Mutations in a minibinder against a GLPGLI family protein

The target is a GLPGLI family protein from Bacteroidales, possibly a single domain of it.

Target sequence: MRKIYLFLVGLCWFLPTNAQLPVIPVSIDKYTVIDTINYFVTYELTIVNNPEESKKPAKDIVVLEVGNKILKSYSKLLYQADSIISILTKKGTRAVPLFQELVPPVIVYKNYPKGENTVVYRTFMSGPIMEYVENIPTFEWKVFTEKQTILGYTCQKATTSFRGRVYEAWFTPEIPIKEGPYKFAGLPGLILQIADAQNHYSYTCIGIQKSNKKTPIVFWEWDTQKTNREKLNSMIKRMHQQPADFAVSIGTKLRYPGKSEAEVKKISYPYNPIELE

Starting binder sequence: KRRIAIGVGDEPKQEIEQDDDDDEDLADVDIDDLLDDLQKKLDKFGFDVEVRAGVEDDELILRAYDKETGELVRRVEVEVSEDSIEEYRRKHR

This is the structural model for those sequences.
């Protein structure tokens, strides 16, 4: 009884309520143009980073740039931070952002290269920017007769299982783009809503804007470390569950106000990734 | 050393210490030009925010506000030279 009591108390006191450590904004002055934008599709993304505290979801704005052949899915909040810091840095200043976004630091370049997705993931703090390429996932959609109207479009319901989560999507054939946010694709129309069955990741389209300015889709020429999905997933798990060890592994050190090194080493963040597998 | 201020919801501010380049002289910057260029670039990128500059405790603070809701979206501390701060204050008495 005493051992179980001490263990439970210790665990409760050392779990932080924060969902993750921040990513540092990066320079966006080097890029390659890879397509031209036809549409901007904007999603509100709601994220439950800690299933034990589902009342406090994180929010992001995710943009899907729809090109002639390539699509790009990314966080608008992180892109805004990168843009601000890039401008300030070019003027010879140093900037210290406050209120880092607690959002998935991922860019998916869809059909780039052709038939594949390039996935770029930014690790915590000053950690490496990771890159892998995979074949475009095949989604086995089950389409239903249920309909609903989203943003004035008639949408149909579909479901699939993908990497440990079951998803419900709503797509509109009125927009014949077989795509969605993140890696989601393969429905005969644009995905306007998609969420997993536990509602831990929920994308809701809040706007569709046609582009007539020939705005480019750009590939950021960041200095990336090439990897594969499995190795990256292991690193993402480690940086959430063992952030102090992760910081040491990338040549830095975490300090938290009022905590000793031993206490900091015990800090762990919730780990609830979009891909469980 | 670089300090990174961390804010997560209502959580207290945290700092991370990182190795940085050598301590460098801070840039002399025309803060009004910086603000104008930043605003133009953010408008071009379609972020729909208004950026305002302020000086607090001899530090330049930039704040981005949502143009529709007026809510503060982002706060950035910007390190610039003391001469840049003094010139800005002189212009904006």
């Amino acid at each position: 009884m005493r051992k179980i009591y001490l263990f439970l108390v210790g665990l409760c006191w050392f779990l932080p309520t924060n969902a993750q450590l921040p990513v540092i904004p990066v320079s966006i002055d080097k890029y390659t143009v890879i397509d031209t934008i036809n549409y901007f599709v904007t999603y509100e993304l709601t994220i439950v980073n800690n299933p034990e505290e589902s009342k406090k979801p994180a929010k992001d704005i995710v943009v899907l740039e729809v090109g002639n052949k390539i699509l790009k899915s990314y966080s608008k909040l992180l892109y805004q931070a990168d843009s601000i810091i890039s401008i300030l840095t070019k003027k010879g200043t140093r900037a210290v952002p406050l209120f880092q976004e607690l959002v998935p630091p991922v860019i998916v370049y869809k059909n780039y290269p052709k038939g594949e997705n390039t996935v770029v993931y930014r690790t915590f703090m000053s950690g490496p920017i990771m890159e892998y390429v995979e074949n475009i996932p095949t989604f086995e959609w089950k389409v239903f007769t249920e309909k609903q109207t989203i943003l004035g479009y008639t949408c149909q319901k579909a479901t699939t299982s993908f990497r440990g989560r079951v998803y419900e999507a709503w797509f509109t054939p009125e927009i014949p783009i077989k795509e969605g946010p993140y890696k989601f694709a393969g429905l005969p129309g644009l995905i306007l809503q998609i969420a997993d069955a536990q509602n831990h990741y929920s994308y809701t389209c809040i706007g569709i804007q046609k582009s007539n300015k020939k705005t480019p889709i750009v590939f950021w020429e960041w200095d990336t470390q090439k990897t594969n999905r499995e190795k990256l997933n292991s690193m993402i798990k480690r940086m959430h569950q063992q952030p102090a060890d992760f910081a040491v592994s990338i040549g830095t050190k975490l300090r938290y106000p009022g905590k000793s090194e031993a206490e900091v080493k015990k800090i762990s963040y919730p780990y609830n990734p979009i891909e469980l597998e | 050393k670089r300090r990174i201020a961390i804010g997560v919801g209502d959580e207290p501010k945290q700092e991370i210490e990182q190795d940085d380049d050598d301590d460098e002289d801070l840039a002399d910057v025309d803060i009004d030009d910086l603000l104008d260029d930043l605003q133009k670039k953010l408008d071009k990128f379609g972020f729909d925010v208004e950026v305002r500059a302020g000086v607090e405790d001899d530090e330049l603070i930039l704040r981005a506000y949502d143009k529709e809701t007026g809510e503060l979206v982002r706060r950035v501390e910007v390190e610039v030279s003391e001469d840049s701060i003094e010139e800005y204050r002189r212009k904006h008495r």

Every statement about binding rests on a computed assessment of a predicted structure, not on measurement.

The first variant introduces Val76Ser into the starting design, which serves as the initial reference. Val76, on binder strand 5, rests against target Ala95 and Pro97. The mutation is predicted to weaken binding. The variant cannot be placed reliably on the target, so its contacts are unknown, but a small, polar serine probably makes a poor cover for this nonpolar patch.

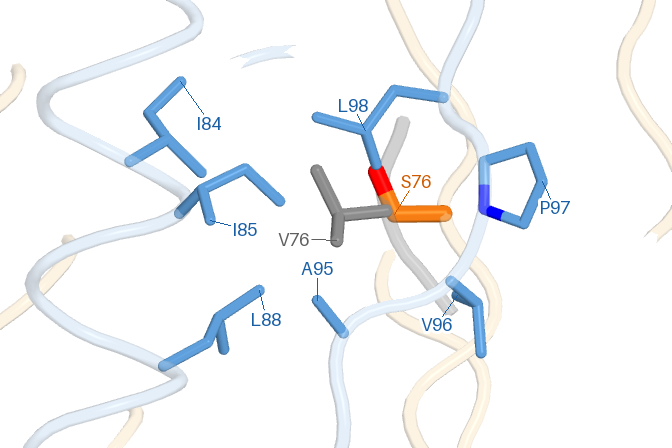
Val76Ser near target Ala95 and Pro97, with the old side chain in gray, the new one in orange and target residues in blue. Each close-up shows one of several predicted models, with close polar atoms joined by dashes; the discussion ignores those that don't recur across predictions.

Ile16Leu and Lys41Leu are tried together. Ile16, on binder strand 2, touches target Met125 and Leu254, while Lys41, on helix 1, lies against target Ile87. This variant ranks worse than the reference, and its binding position is uncertain. Leucine branches differently from isoleucine and favors strands less, which may matter at position 16, but either mutation could be responsible.

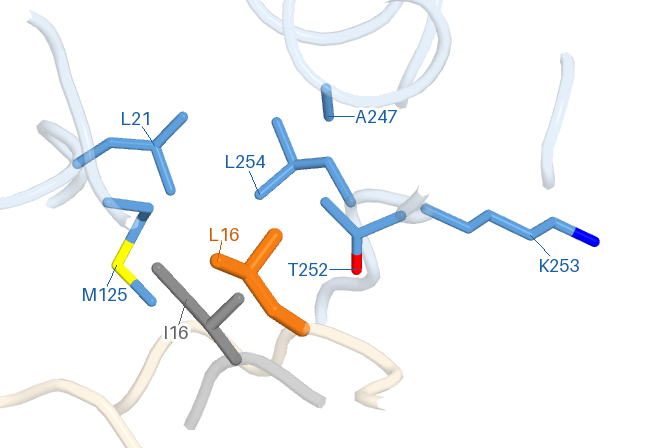
Ile16Leu, with target Met125 and Leu254.

The next variant combines Ala5Pro with Lys41Arg. Ala5, on binder strand 1, only grazes the target stretch from Val96 to Phe99, and Lys41 contacts target Ile87. The result is expected to be a weaker binder. No dependable arrangement of the complex emerges. Proline lacks a backbone NH and could disrupt the binder's sheet, although its effect is not separated from that of the arginine.

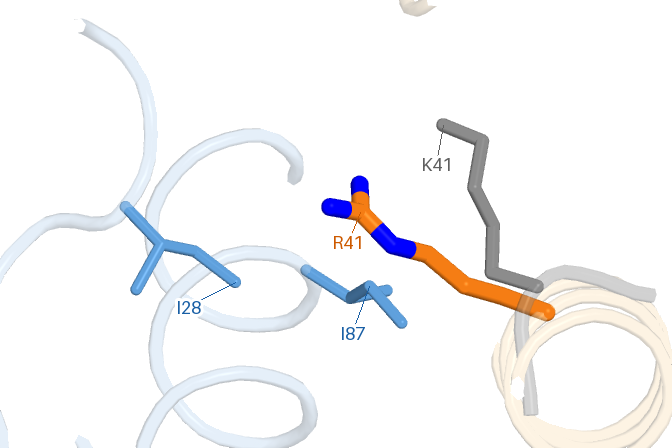
Lys41Arg, with target Ile28 and Ile87.

Leu34Phe is paired with Val76Lys. On binder helix 1, Leu34 meets target Leu88 and Lys91, while Val76 covers target Ala95 and Pro97. The pair is predicted to be deleterious, and the modelled complex is too uncertain to supply contacts. A charge on a nonpolar patch is a plausible cause, in keeping with the serine result, though the bulkier phenylalanine may also contribute.

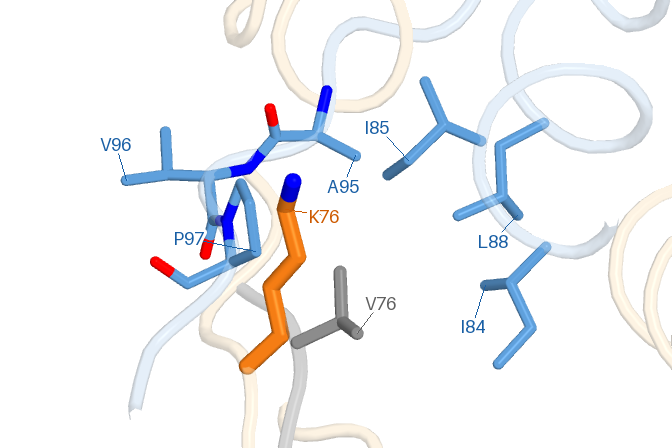
Val76Lys near target Ala95 and Pro97, with the variant overlaid on the reference pose.

Asp19Thr and Phe47Met both alter binder loops. Asp19 brushes target Thr252, and Phe47 sits against Lys76, Tyr79 and Gln80 on a target helix. Together they are predicted to weaken binding, so the starting design remains the reference. The binder shifts, Thr19 has no lasting contact, and Met47 keeps only target Tyr79 and Gln80. Binder Gly46 loses its backbone hydrogen bond to target Lys76, and binder Arg74 leaves target Ala81, suggesting a looser hold on this helix.

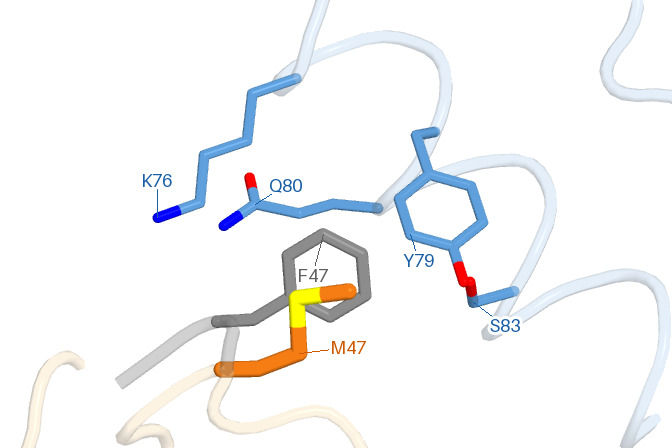
Phe47Met, with target Lys76, Tyr79, Gln80 and Ser83.

Arg74Phe changes binder strand 5, where the arginine hydrogen bonds to target Gln80 and the backbone of target Leu77, and touches target Ala81. The variant ranks better and becomes the reference. Phe74 nestles among target Gln80, Ala81, Ile84 and Phe99, a largely nonpolar site that probably suits an aromatic ring better than a charged group. Binder Glu17, Leu72 and Val73 gain contacts with target Lys253, Gln100 and Leu77, respectively. In exchange, binder Phe45 leaves target Ser83, and binder Gly46 and Phe47 lose their contacts with target Lys76.

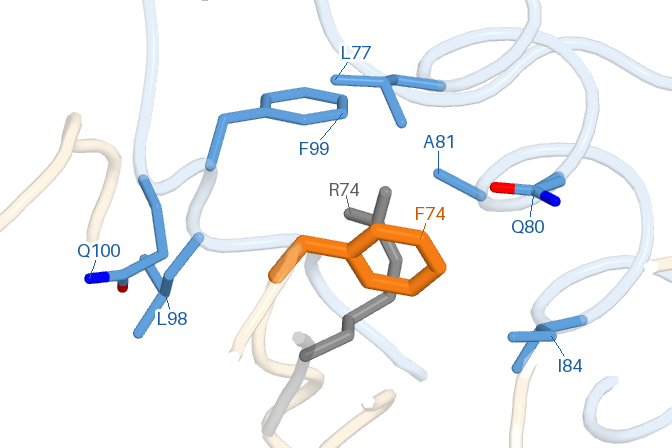
Arg74Phe, with target Gln80, Ala81, Ile84 and Phe99.

Lys44Gln removes a charge from binder helix 1, at a position with no persistent target contact. It is predicted to be neutral and is not kept. Gln44 also stays clear of the target, which likely explains the indifference, although binder Val73 loses touch with target Leu77.

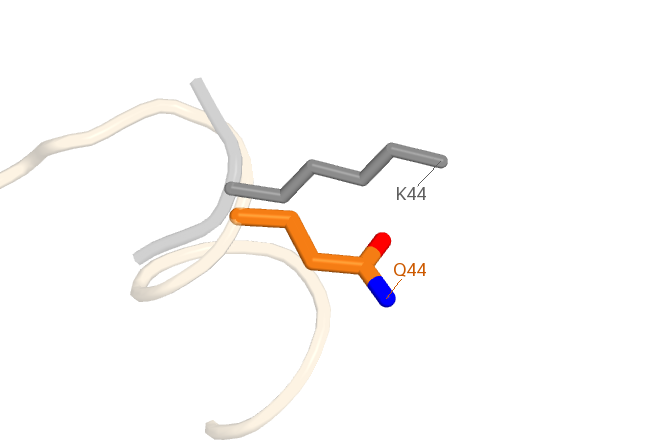
Lys44Gln, with no target residue near enough to draw.

Ala27Ile and Glu77Leu come together. Ala27, in a binder loop, lightly touches target Gly92 and Thr93. Glu77, on strand 5, pairs its backbone with target Val96 and lies against target Leu98. The variant is expected to be a stronger binder, and both mutations join Arg74Phe in the reference. Ile27 now sits more fully against target Gly92 and Thr93, while Leu77 keeps the backbone hydrogen bond but gives up the Leu98 contact. Better filling beside the target loop or less charge beside a nonpolar strand could each help, and neither mutation is tested alone.

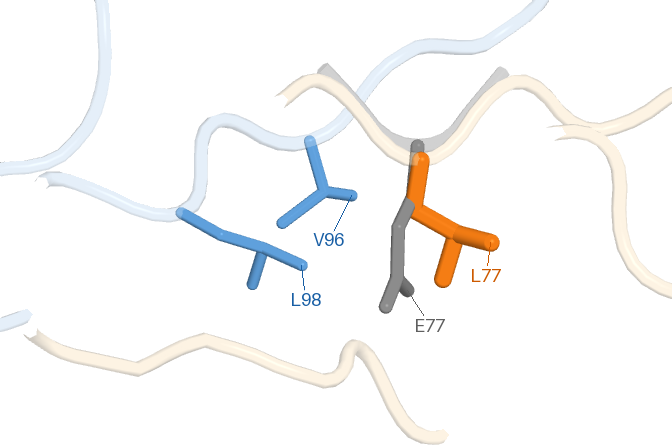
Glu77Leu, with target Val96 and Leu98.

Phe47Leu alters a binder loop residue that, in the current reference, leans on target Tyr79 and Ser83. The mutation is predicted to be beneficial and is carried forward. Leu47 keeps the Tyr79 contact, loses Ser83 and makes a backbone hydrogen bond to target Gln80. A compact, branched side chain may let the loop settle against the helix. Shrinking the residue may not be enough by itself, since methionine ranks worse here, albeit in an earlier background and with a second mutation.

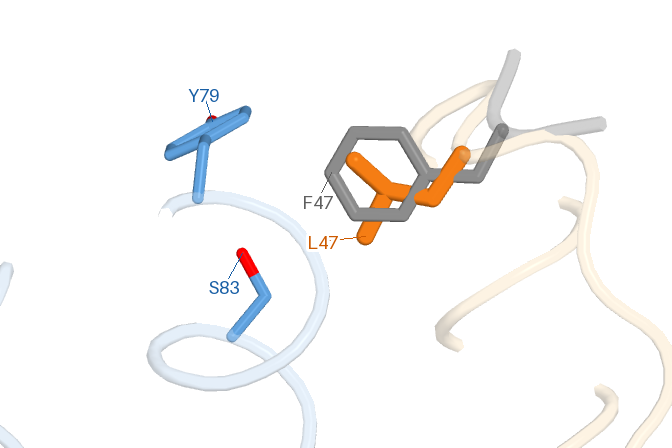
Phe47Leu, with target Tyr79 and Ser83.

Gln18Ile is combined with Asp21Pro. Gln18, on binder strand 2, now only skims target Thr252, and the loop residue Asp21 has no regular partner on the target. The variant ranks about level with the reference and is set aside. Both new residues remain just as peripheral, which probably explains the result. A hydrogen bond appears between binder Glu11 and target Thr17 without evident benefit.

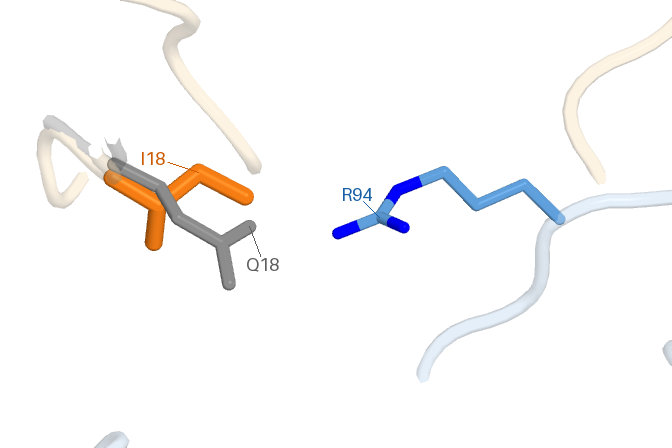
Gln18Ile, with target Arg94.

Ile6Phe enlarges a residue on binder strand 1 that contacts target Pro22. Predicted binding is essentially unchanged, and Ile6 stays. The ring reaches target Leu21 and Met125 as well as Pro22. Elsewhere, binder Leu77 gains packing against target Val96, while binder Val76 loses target Ala95. The gains and the loss may offset each other, so a wider reach need not make a better design.

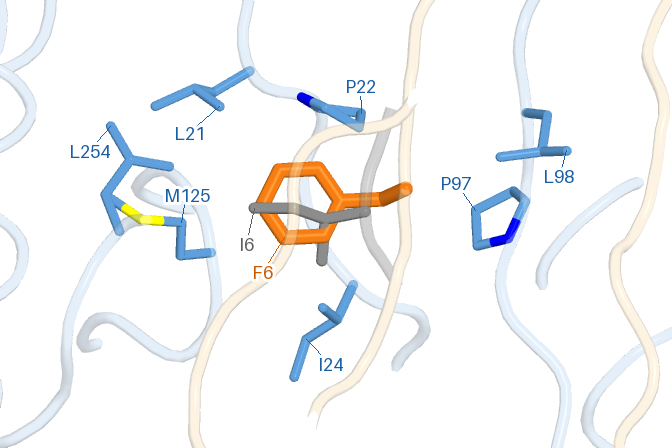
Ile6Phe, with target Leu21, Pro22 and Met125.

Phe74Trp replaces the binder ring that sits among target Gln80, Ala81, Ile84 and Phe99. This variant ranks far worse, and Phe74 is retained. Of those partners, Trp74 keeps only Ile84, and binder Val73 loses target Leu77. New hydrogen bonds, between the backbones of binder Gly7 and target Phe99 and from binder Arg75 to target Gln100, do not compensate. The site seems to fit a phenyl ring much better than the larger indole.

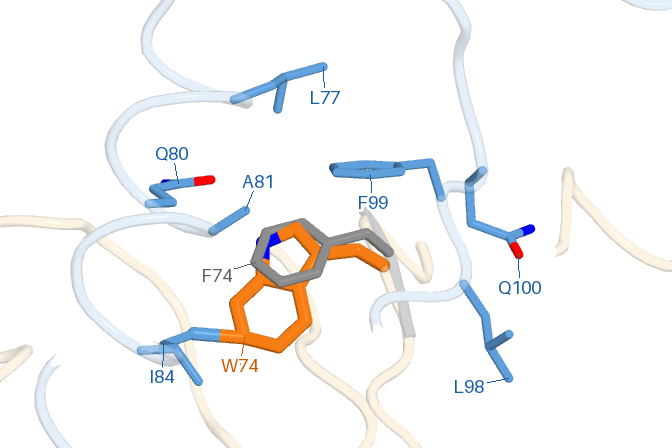
Phe74Trp, with target Gln80, Ala81, Ile84 and Phe99.

Lys41Glu reverses a charge on binder helix 1, where Lys41 touches target Ile87 and lies near the similarly charged target Lys91. The mutation is predicted to be neutral and is not adopted. The binder shifts, and Glu41 keeps the Ile87 contact without forming a salt bridge. The repulsion it removes is probably minor, perhaps because water screens it.

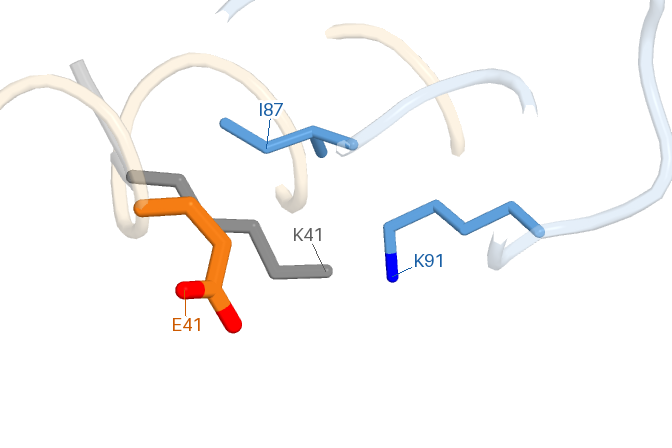
Lys41Glu, with target Ile87 and Lys91.

Lys13Asp reverses a charge in a binder loop that makes only glancing contact with target Pro257. The variant is expected to bind about as well as the reference, which is left unchanged. Asp13 just reaches target Tyr256 and Pro257, apparently too marginal a position for its charge to matter.

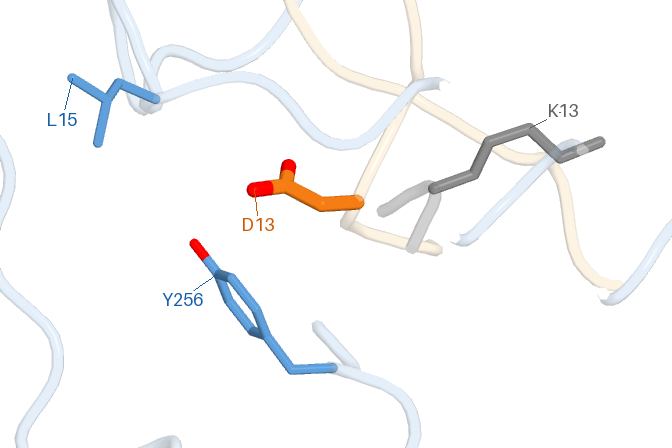
Lys13Asp, with target Leu15 and Tyr256.

Leu34Met changes the binder helix residue lying against target Leu88 and Lys91. The ranking hardly moves, so Leu34 stays. Met34 holds only target Leu88, while binder Glu17 gains packing against target Arg255. Methionine is nonpolar and similar in size to leucine, so it probably does much the same job.

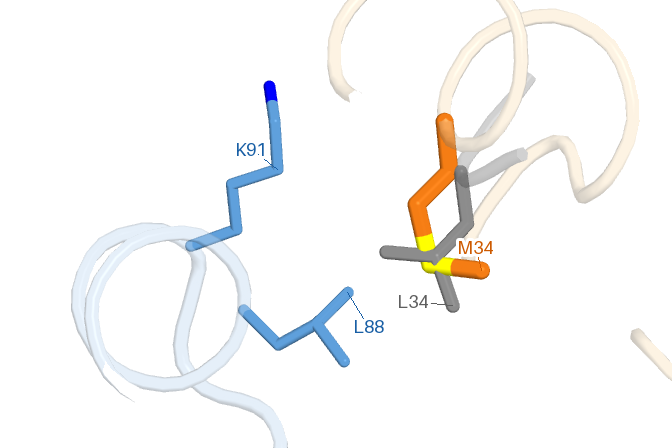
Leu34Met, with target Leu88 and Lys91.

Arg2Phe and Glu17Asp are made together. Arg2, on binder strand 1, lies against target Arg94 despite their shared charge. Glu17, on strand 2, makes backbone hydrogen bonds to target Thr252 and Lys253, rests on Lys253 and forms a salt bridge with target Arg255. The combination is predicted to be neutral and is not kept. The binder moves, Phe2 finds target Ile24 and Val96, and binder Asp22 forms a salt bridge with target Arg94. Asp17 scarcely reaches target Arg255, whose backbone bond to binder Glu15 also disappears, and binder Leu62 and Val76 lose target Leu88 and Ala95, respectively. Opposing effects may cancel, so neither mutation can be assumed neutral alone.

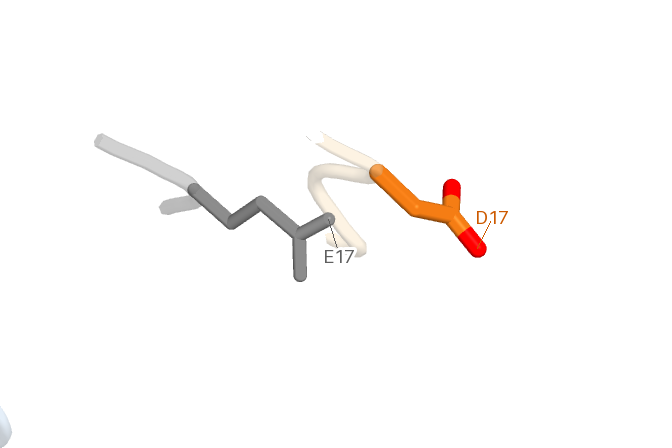
Glu17Asp, with the old binder overlaid on the new pose and no target residue near enough to draw.

Asp57Asn removes a charge from a binder loop position that does not consistently touch the target. No real change in binding is predicted, and the reference stands. Asn57 likewise finds no partner, as might be expected away from the interface. Binder Leu62 loses its contact with target Leu88 at no apparent cost.

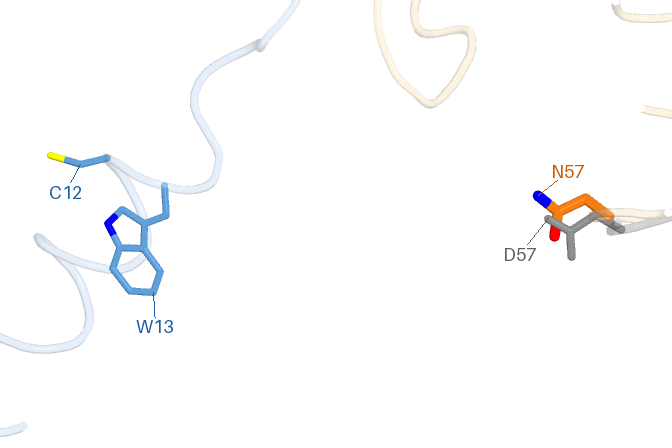
Asp57Asn, with target Cys12 and Trp13.

The best design overall carries Ala27Ile, Phe47Leu, Arg74Phe and Glu77Leu. It ranks far better than the starting design, and its interface is predicted with confidence.

Final binder sequence: KRRIAIGVGDEPKQEIEQDDDDDEDLIDVDIDDLLDDLQKKLDKFGLDVEVRAGVEDDELILRAYDKETGELVFRVLVEVSEDSIEEYRRKHR

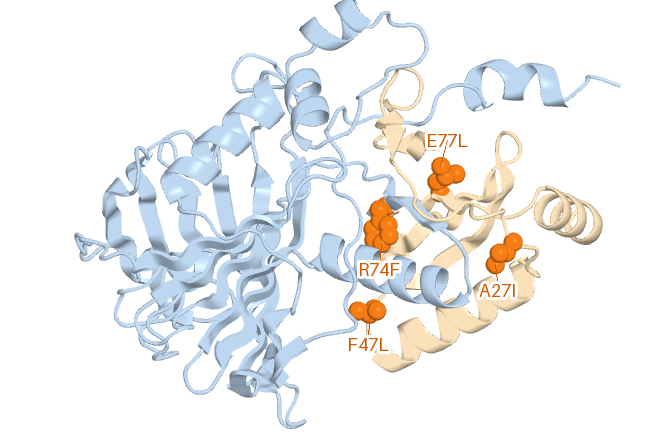
The final complex, with the target in pale blue, the binder in pale orange and side chains that differ from the start as orange spheres.

The predictions favor a binder that covers the target helix around Ile84 with nonpolar side chains of suitable size. Binder position 74 is the clearest case: phenylalanine, set among target Gln80, Ala81, Ile84 and Phe99, is preferred to arginine and strongly preferred to tryptophan. Leucine is favored at binder position 47, beside target Tyr79. Binder Leu34, Leu38 and Leu42 continue the cover over target Ile84, Ile87 and Leu88, with methionine tolerated at 34.

The favored design also pairs backbone to backbone with the target. Binder Arg75, Leu77 and Glu79 bond to target Leu98, Val96 and Arg94, and binder Glu15 and Glu17 to target Arg255 and Lys253, while Glu79 and Glu17 add salt bridges to those target arginines. Around these pairings, the predictions favor keeping binder Val76 and Ile16 and combining Ile27 with Leu77. They argue against a polar residue at 76 and, less certainly, proline in strand 1, and they show little to gain from charge changes at binder positions 13, 41, 44 and 57.